# An antibody against the helical face of a bacterial protein

A phenylalanine sits in a loop near the start of the target, a cytoplasmic protein from Pseudomonadota. Beside it, helices present several leucines, bordered by a glutamate, an asparagine and a histidine. The binder facing this site is an antibody Fv with a heavy chain (HC) and a light chain (LC).

Target sequence: MNDFDADALKRLVTVTMPFGKHKGTVIADLPGNYLNWFAREGFPPGQIGALLALMHELDHNGLSHLLRPLRGRT

Starting design: VH: EVQLVQSGAEVKKPGSSVKVSCKASGGTFRSYYFSWVRQAPGQGLEWMGAIDPEDGTPNYAQKFQGRVTITADESTSTAYMELSSLRSEDTAVYYCARTRKSSGTMDYWGQGTLVTVSS VL: NFMLTQPHSVSESPGKTVTISCTRSSGFLLKIIDQWYQQRPGSAPTTVIYEDDKRPSGVPDRFSGSIDSSSNSASLTISGLKTEDEADYYCQSSIPLLLFAVFGGGTKLTVL

A model of the two together, with the target as the first chain:
Amino acid sequence: MNDFDADALKRLVTVTMPFGKHKGTVIADLPGNYLNWFAREGFPPGQIGALLALMHELDHNGLSHLLRPLRGRT
Amino acid sequence: EVQLVQSGAEVKKPGSSVKVSCKASGGTFRSYYFSWVRQAPGQGLEWMGAIDPEDGTPNYAQKFQGRVTITADESTSTAYMELSSLRSEDTAVYYCARTRKSSGTMDYWGQGTLVTVSS
Amino acid sequence: NFMLTQPHSVSESPGKTVTISCTRSSGFLLKIIDQWYQQRPGSAPTTVIYEDDKRPSGVPDRFSGSIDSSSNSASLTISGLKTEDEADYYCQSSIPLLLFAVFGGGTKLTVL
Repeated sequence: MNDFDADALKRLVTVTMPFGKHKGTVIADLPGNYLNWFAREGFPPGQIGALLALMHELDHNGLSHLLRPLRGRT
Repeated sequence: EVQLVQSGAEVKKPGSSVKVSCKASGGTFRSYYFSWVRQAPGQGLEWMGAIDPEDGTPNYAQKFQGRVTITADESTSTAYMELSSLRSEDTAVYYCARTRKSSGTMDYWGQGTLVTVSS
Repeated sequence: NFMLTQPHSVSESPGKTVTISCTRSSGFLLKIIDQWYQQRPGSAPTTVIYEDDKRPSGVPDRFSGSIDSSSNSASLTISGLKTEDEADYYCQSSIPLLLFAVFGGGTKLTVL
């Protein structure tokens, strides 16, 4: 897997879900159970799937609060 | 020579706050993170949070979110940690540590500050 | 729950080799960098291994660090054990991009 960088973290707080039940919701604001569903069924290919996988990992490990400083910086 | 010198021991009542200082010398203050780590008697090391003095951005362990405030003053090369709503289980030695930004290595540690919370 | 698990204690005779493990529950997508600290009673910790496997100046080469990605673990190995190696040892993982760190629970090394 390629290393994620600081821009990937910024995308978690700026990019919105492009489809599905939570279309338009910022990735970092997606519900944990929705992220868990992707983890069980498989993340989509491409950038959106990579962001969902990263967000699931932060949420699952109780690290999502560490994104807070990035939300005002875009 | 790199040195981190912390403020002296404190005795506090439950419900109060404590602010510990950590003065760094022997390096460029803004080039490092400064981490705060505590150790209760007979217990292990517990990471509380850290700050980047370059932009004043702190991050905290979830356990301390809402009770801890970490700040830095570049003009005095001093980092601070304030813990509020103290309880007896907050009795511990509080360490500051100079932390490399590229790796998170805590390469120099302060001498520790004993904070005792008792009625 | 990003947690590091270490054995509570290990013991071995002088001259022998010990390995102290430090295990994460799963792999992680962000870069993780591991450190090891030695703490003697009444003293602040000191670094014995940084950046997974590097030794600071003054740390004997009988201390070595390693990473095993397949088991999501780091290890501290001390060969040629000396009685002065008796101490508490902590692993620490950092995620530099998040300004975040966590310590393992610590391992008491007894040299008998």

Every structure and outcome described here is a model's prediction, and none comes from an experiment. Numbering runs sequentially along each chain and follows no antibody scheme. Binder residues are marked HC or LC, and unmarked residues belong to the target. Each mutant is made from, and compared with, the current lead, which at first is the starting design.

## The light-chain loops at Phe4 and Leu9

The first mutant changes LC leucine 98 to tyrosine in CDR-L3, where the leucine rests against the target's Leu9 and Leu66. This is predicted to impair binding. The mutant has no reliable modelled pose, so its contacts are unknown, but a larger ring with a polar tip may fit poorly between these leucines.

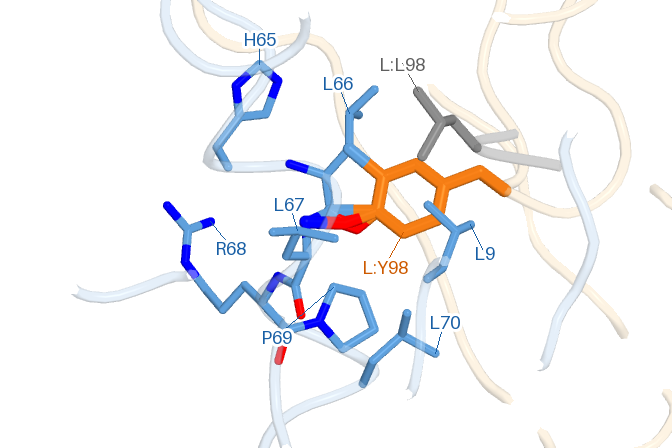
LC leucine 98 to tyrosine near Leu9, His65 and Leu66, with the old side chain gray, the new one orange and target residues blue. Each close-up shows one of several predicted models, with close polar atoms joined by dashes; some don't hold up in repeat predictions, and the text doesn't count them.

In CDR-L1, LC leucine 29 to arginine replaces a residue that lies against Phe4, Ala53, Leu54 and Glu57 and has a backbone hydrogen bond with Glu57. The prediction is impaired binding, again with an uncertain pose. A nearby glutamate does not guarantee a salt bridge, and the hydrophobic neighbors probably disfavor a long, charged side chain.

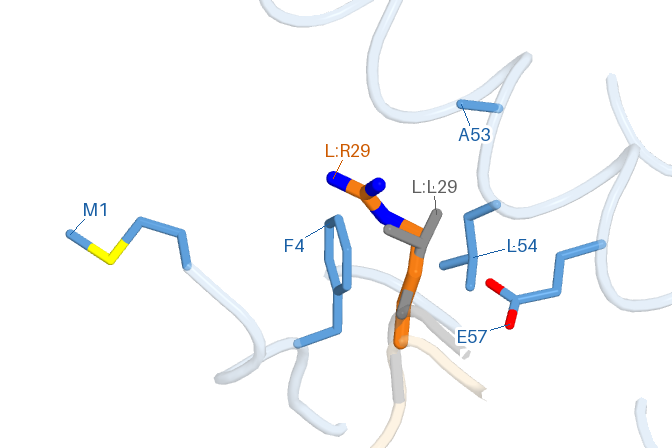
LC leucine 29 to arginine, with Phe4, Ala53, Leu54 and Glu57.

## The Arg73 edge and the CDR3 loops

HC aspartate 55 to glutamate lengthens a CDR-H2 side chain that forms a salt bridge with Arg73. Predicted binding is about the same, and the starting design stays. The glutamate only grazes Arg73, which suggests that the original bridge contributes little.

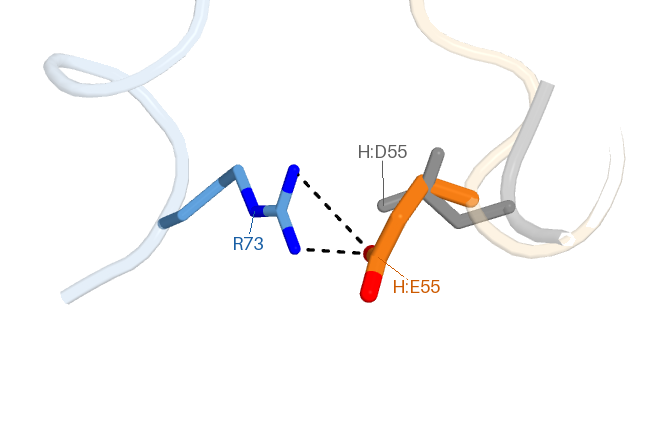
HC aspartate 55 to glutamate, beside Arg73.

Next comes HC threonine 105 to alanine, at a CDR-H3 position with no consistent target contact. The mutation is predicted to leave binding essentially unchanged and is set aside. Alanine makes no lasting contact either, so the missing hydroxyl seems unimportant to the interface.

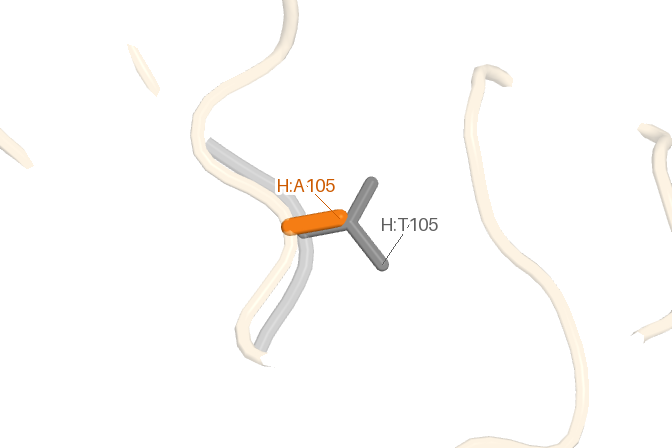
HC threonine 105 to alanine, with no target residue close enough to draw.

LC leucine 99 to lysine puts a charge into CDR-L3, replacing a residue that has no stable contact with the target. It is predicted to improve binding greatly, and this mutant becomes the current lead. The lysine also lacks a steady target partner, so direct contacts do not explain the gain.

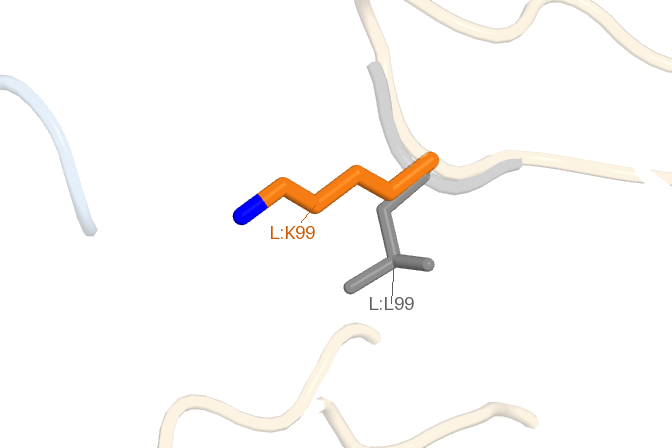
LC leucine 99 to lysine, with no target residue in drawing range.

## The Glu57 helix and the base of CDR-H3

With LC Lys99 carried forward, LC phenylalanine 28 to tyrosine adds a hydroxyl to a CDR-L1 ring that sits against Glu57, Asn61 and Leu63. Binding is predicted to be severely impaired. The tyrosine keeps only a faint contact with Glu57, perhaps because its longer, polar tip cannot be accommodated where the phenylalanine lies.

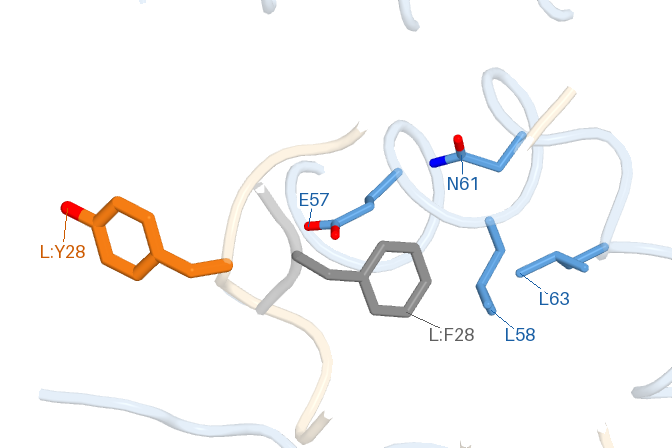
LC phenylalanine 28 to tyrosine, with Glu57, Leu58, Asn61 and Leu63.

HC arginine 100 to proline removes a charge and constrains the backbone early in CDR-H3, where the arginine has no persistent target contact. Little change in binding is predicted, so the current lead stands. Proline likewise does not engage the target, a likely reason for the indifference.

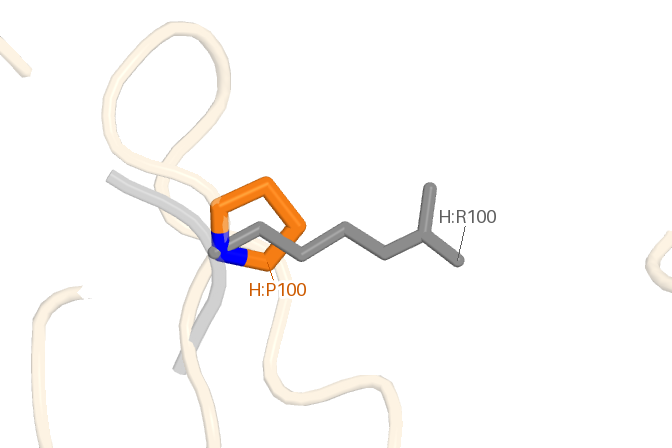
HC arginine 100 to proline, with no target residue near enough to show.

The mutation HC arginine 100 to valine gives the same noncontacting position a small, branched side chain. Predicted binding holds roughly level, and the arginine is retained. Valine finds no regular partner on the target, suggesting that this position lies outside the working interface.

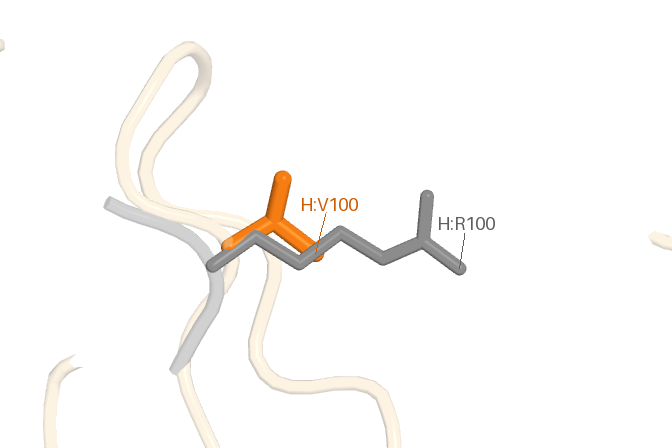
HC arginine 100 to valine, with the target too distant to draw.

Back in CDR-L1, LC phenylalanine 28 to leucine swaps the ring touching Glu57, Asn61 and Leu63 for a smaller aliphatic group. This is predicted to improve binding, and it joins LC Lys99 in the current lead. The new leucine rests on Glu57, while LC Leu98 gains contact with Leu63 and HC Asn59 parts from Leu66. Less bulk here may let CDR-L3 settle closer to the target's leucines, which would also fit the result for the larger tyrosine.

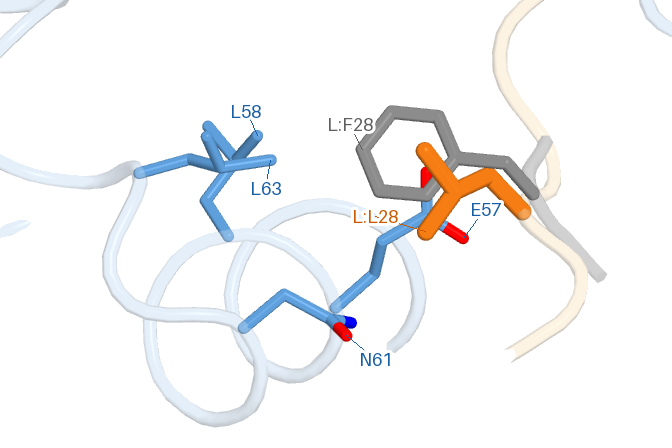
LC phenylalanine 28 to leucine, with Glu57, Leu58, Asn61 and Leu63.

## CDR-L3 at the target's N-terminal segment

LC leucine 97 to phenylalanine enlarges a side chain that, in the current lead, nestles among Phe4, Asp5, Ala6 and Leu9. The mutation is predicted to impair binding sharply. No dependable pose emerges; since both side chains are hydrophobic, size or shape is the likelier difficulty.

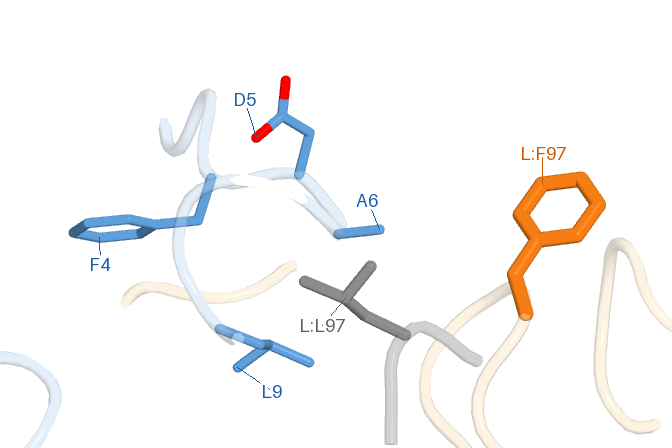
LC leucine 97 to phenylalanine, laid onto the earlier design's pose, with Phe4, Asp5, Ala6 and Leu9.

LC leucine 97 to asparagine offers that same stretch, from Phe4 to Leu9, a polar amide of roughly similar shape. Here too, predicted binding is greatly impaired. The asparagine merely brushes Ala6, and HC Tyr60 and HC Gln62 lose their hold on His65. Other contacts appear: HC Asp55 forms a salt bridge with Arg73, HC Asn59 meets Pro69 and LC Leu29 meets Leu54. They apparently cannot make up for the losses, so the leucine at LC position 97 may help seat the whole antibody.

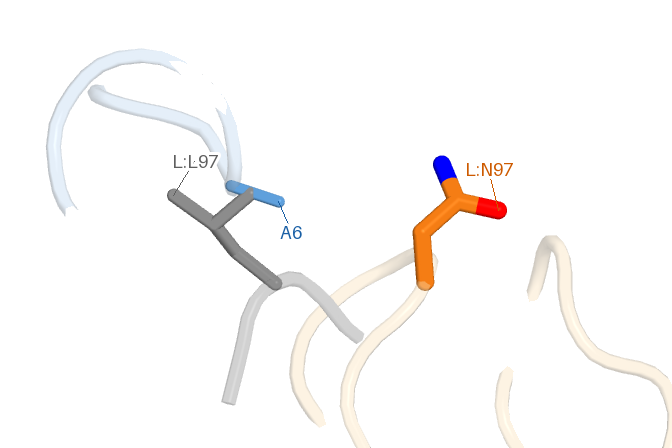
LC leucine 97 to asparagine near Ala6, with the old binder laid onto the new pose.

## CDR-H2 beside Pro69

HC threonine 57 to histidine alters a residue that now only skims Pro69. No appreciable change in binding is predicted, and the mutation is not kept. The histidine leans on Arg73 and hydrogen-bonds to it, and HC Asn59 regains Leu66. At this edge, a new hydrogen bond may do little more than replace one made with water.

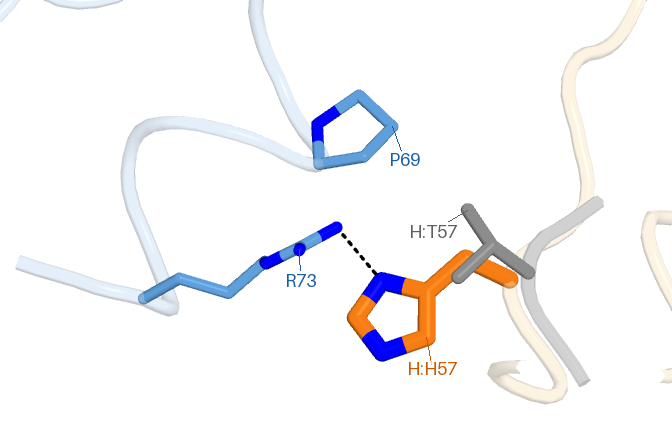
HC threonine 57 to histidine, with Pro69 and Arg73.

With HC threonine 57 to proline, a rigid ring replaces the side chain that lightly touches Pro69. The mutant is predicted to bind about as well as the current lead, which stays. Proline does sit more fully against Pro69, but extra contact in this region again seems to be worth little.

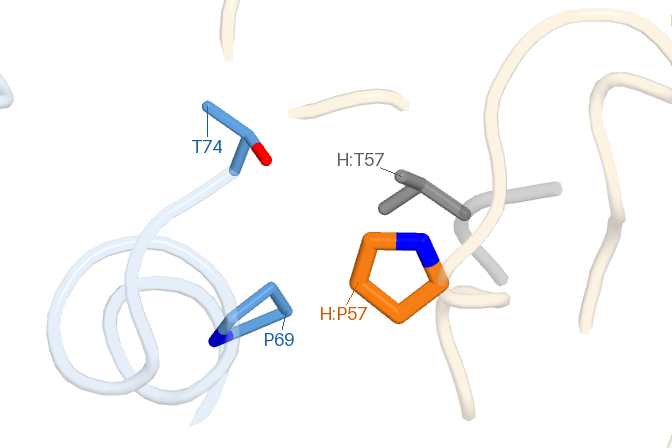
HC threonine 57 to proline, with Pro69 and Thr74.

## The leucine patch and surrounding loops

LC leucine 98 to glutamine changes a residue now surrounded by Leu9, Leu58, Leu63 and Leu66. It is predicted to impair binding severely, and the complex cannot be placed with confidence. An amide among these leucines would probably give up water without finding replacement hydrogen bonds.

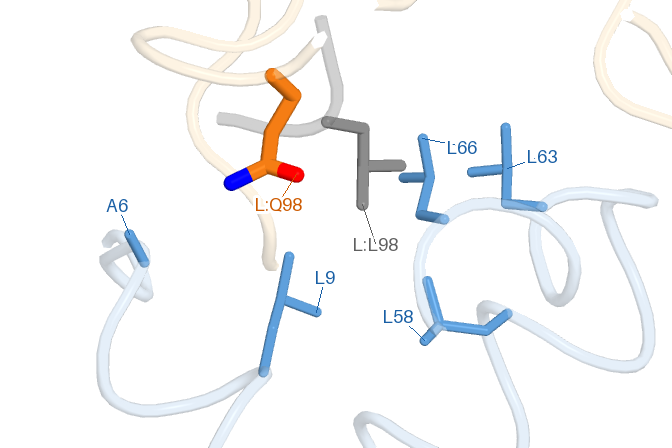
LC leucine 98 to glutamine, with Ala6, Leu9, Leu58, Leu63 and Leu66.

LC leucine 29 to asparagine replaces a residue that currently touches Phe4, Ala53 and Glu57, with a backbone hydrogen bond to the last. Impaired binding is predicted. Asparagine keeps that bond and the Phe4 contact, and adds a bond between its own backbone and that of Phe4, but no longer packs against Ala53 or Glu57. Elsewhere LC Phe2 gains packing with Asn61, while HC Gln65 leaves Arg68, LC Leu97 leaves Phe4 and LC Leu30 loses its backbone bond to Glu57. Taken with the arginine mutant, this suggests that nonpolar packing matters more here than added polar bonding.

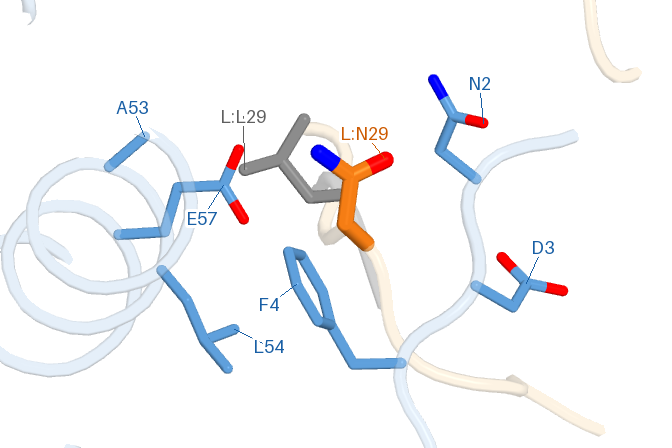
LC leucine 29 to asparagine, with Phe4, Ala53, Leu54 and Glu57.

LC leucine 98 to alanine trims the side chain lying among Leu9, Leu58, Leu63 and Leu66 to a methyl group. The predicted result is a large impairment of binding. Alanine reaches only Leu66, LC Leu97 loses Leu9, and HC Gln62 loses its backbone hydrogen bond with His65. Alongside tyrosine and glutamine, this implies that the patch needs a side chain both nonpolar and of suitable size.

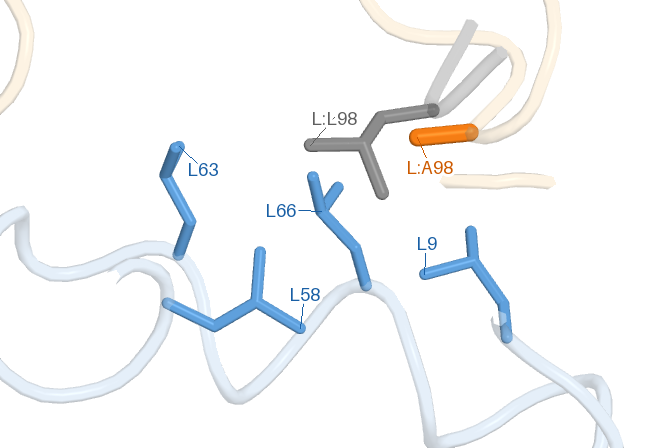
LC leucine 98 to alanine, with Leu9, Leu58, Leu63 and Leu66.

HC arginine 100 to valine returns, now in a design carrying LC Leu28, where the arginine still has no sustained target contact. Binding is predicted to remain much the same, and the mutation is left out. Valine again does not engage the target, consistent with a peripheral role for this position.

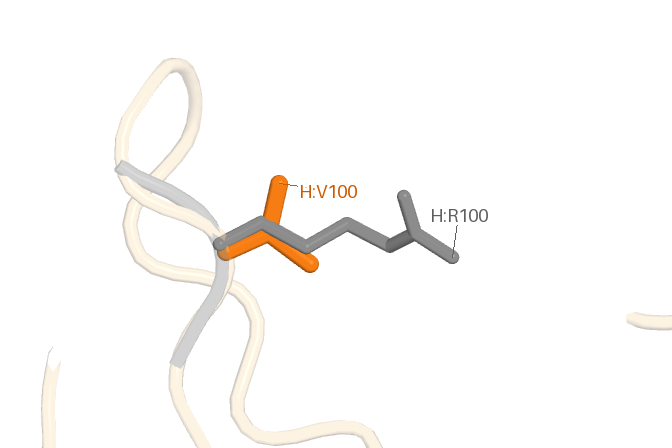
HC arginine 100 to valine in the LC Leu28 background, with no target residue close enough to appear.

## The interface as a whole

The best design carries LC leucine 99 to lysine and LC phenylalanine 28 to leucine. Together they are predicted to improve binding greatly over the start, and the interface is modelled with confidence.

Final design: VH: EVQLVQSGAEVKKPGSSVKVSCKASGGTFRSYYFSWVRQAPGQGLEWMGAIDPEDGTPNYAQKFQGRVTITADESTSTAYMELSSLRSEDTAVYYCARTRKSSGTMDYWGQGTLVTVSS VL: NFMLTQPHSVSESPGKTVTISCTRSSGLLLKIIDQWYQQRPGSAPTTVIYEDDKRPSGVPDRFSGSIDSSSNSASLTISGLKTEDEADYYCQSSIPLLKFAVFGGGTKLTVL

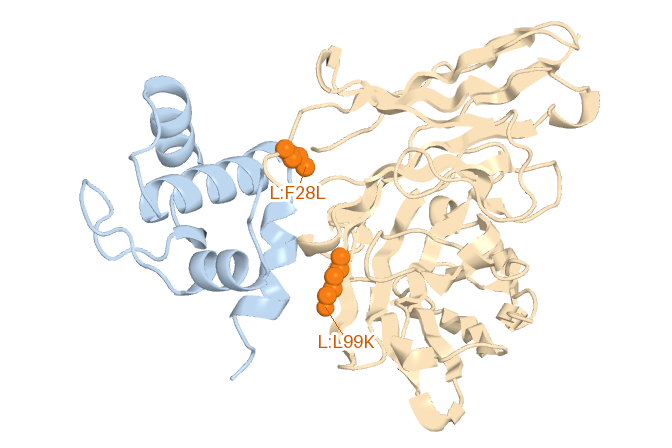
The final complex, with the target pale blue, the binder pale orange and the changed side chains, LC Leu28 and LC Lys99, as orange spheres.

The predictions favor a binder that covers this target's hydrophobic patch with light-chain leucines. LC Leu97 fits against Phe4, Asp5, Ala6 and Leu9, LC Leu98 sits among Leu9, Leu58, Leu63 and Leu66, and LC Leu29 spans Phe4, Ala53 and Glu57. LC Leu30 and LC Phe100 extend the nonpolar surface. Around it, LC Phe2 and LC Ser26 hydrogen-bond to Asn61, while the framework residues HC Tyr60 and HC Gln62 hold His65 and HC Gln65 meets Arg68, although these supporting positions are untested.

At LC position 28, the predictions prefer leucine to phenylalanine and strongly disfavor tyrosine. At LC position 99 they much prefer lysine to leucine, for reasons the contacts do not reveal, and they are indifferent to the mutations tried at HC positions 55, 57, 100 and 105. They favor keeping medium-sized aliphatic side chains at the center of the interface, and avoiding polar or charged residues at LC position 29, aromatic rings or amides at LC positions 97 and 98, and a side chain as small as alanine at LC position 98.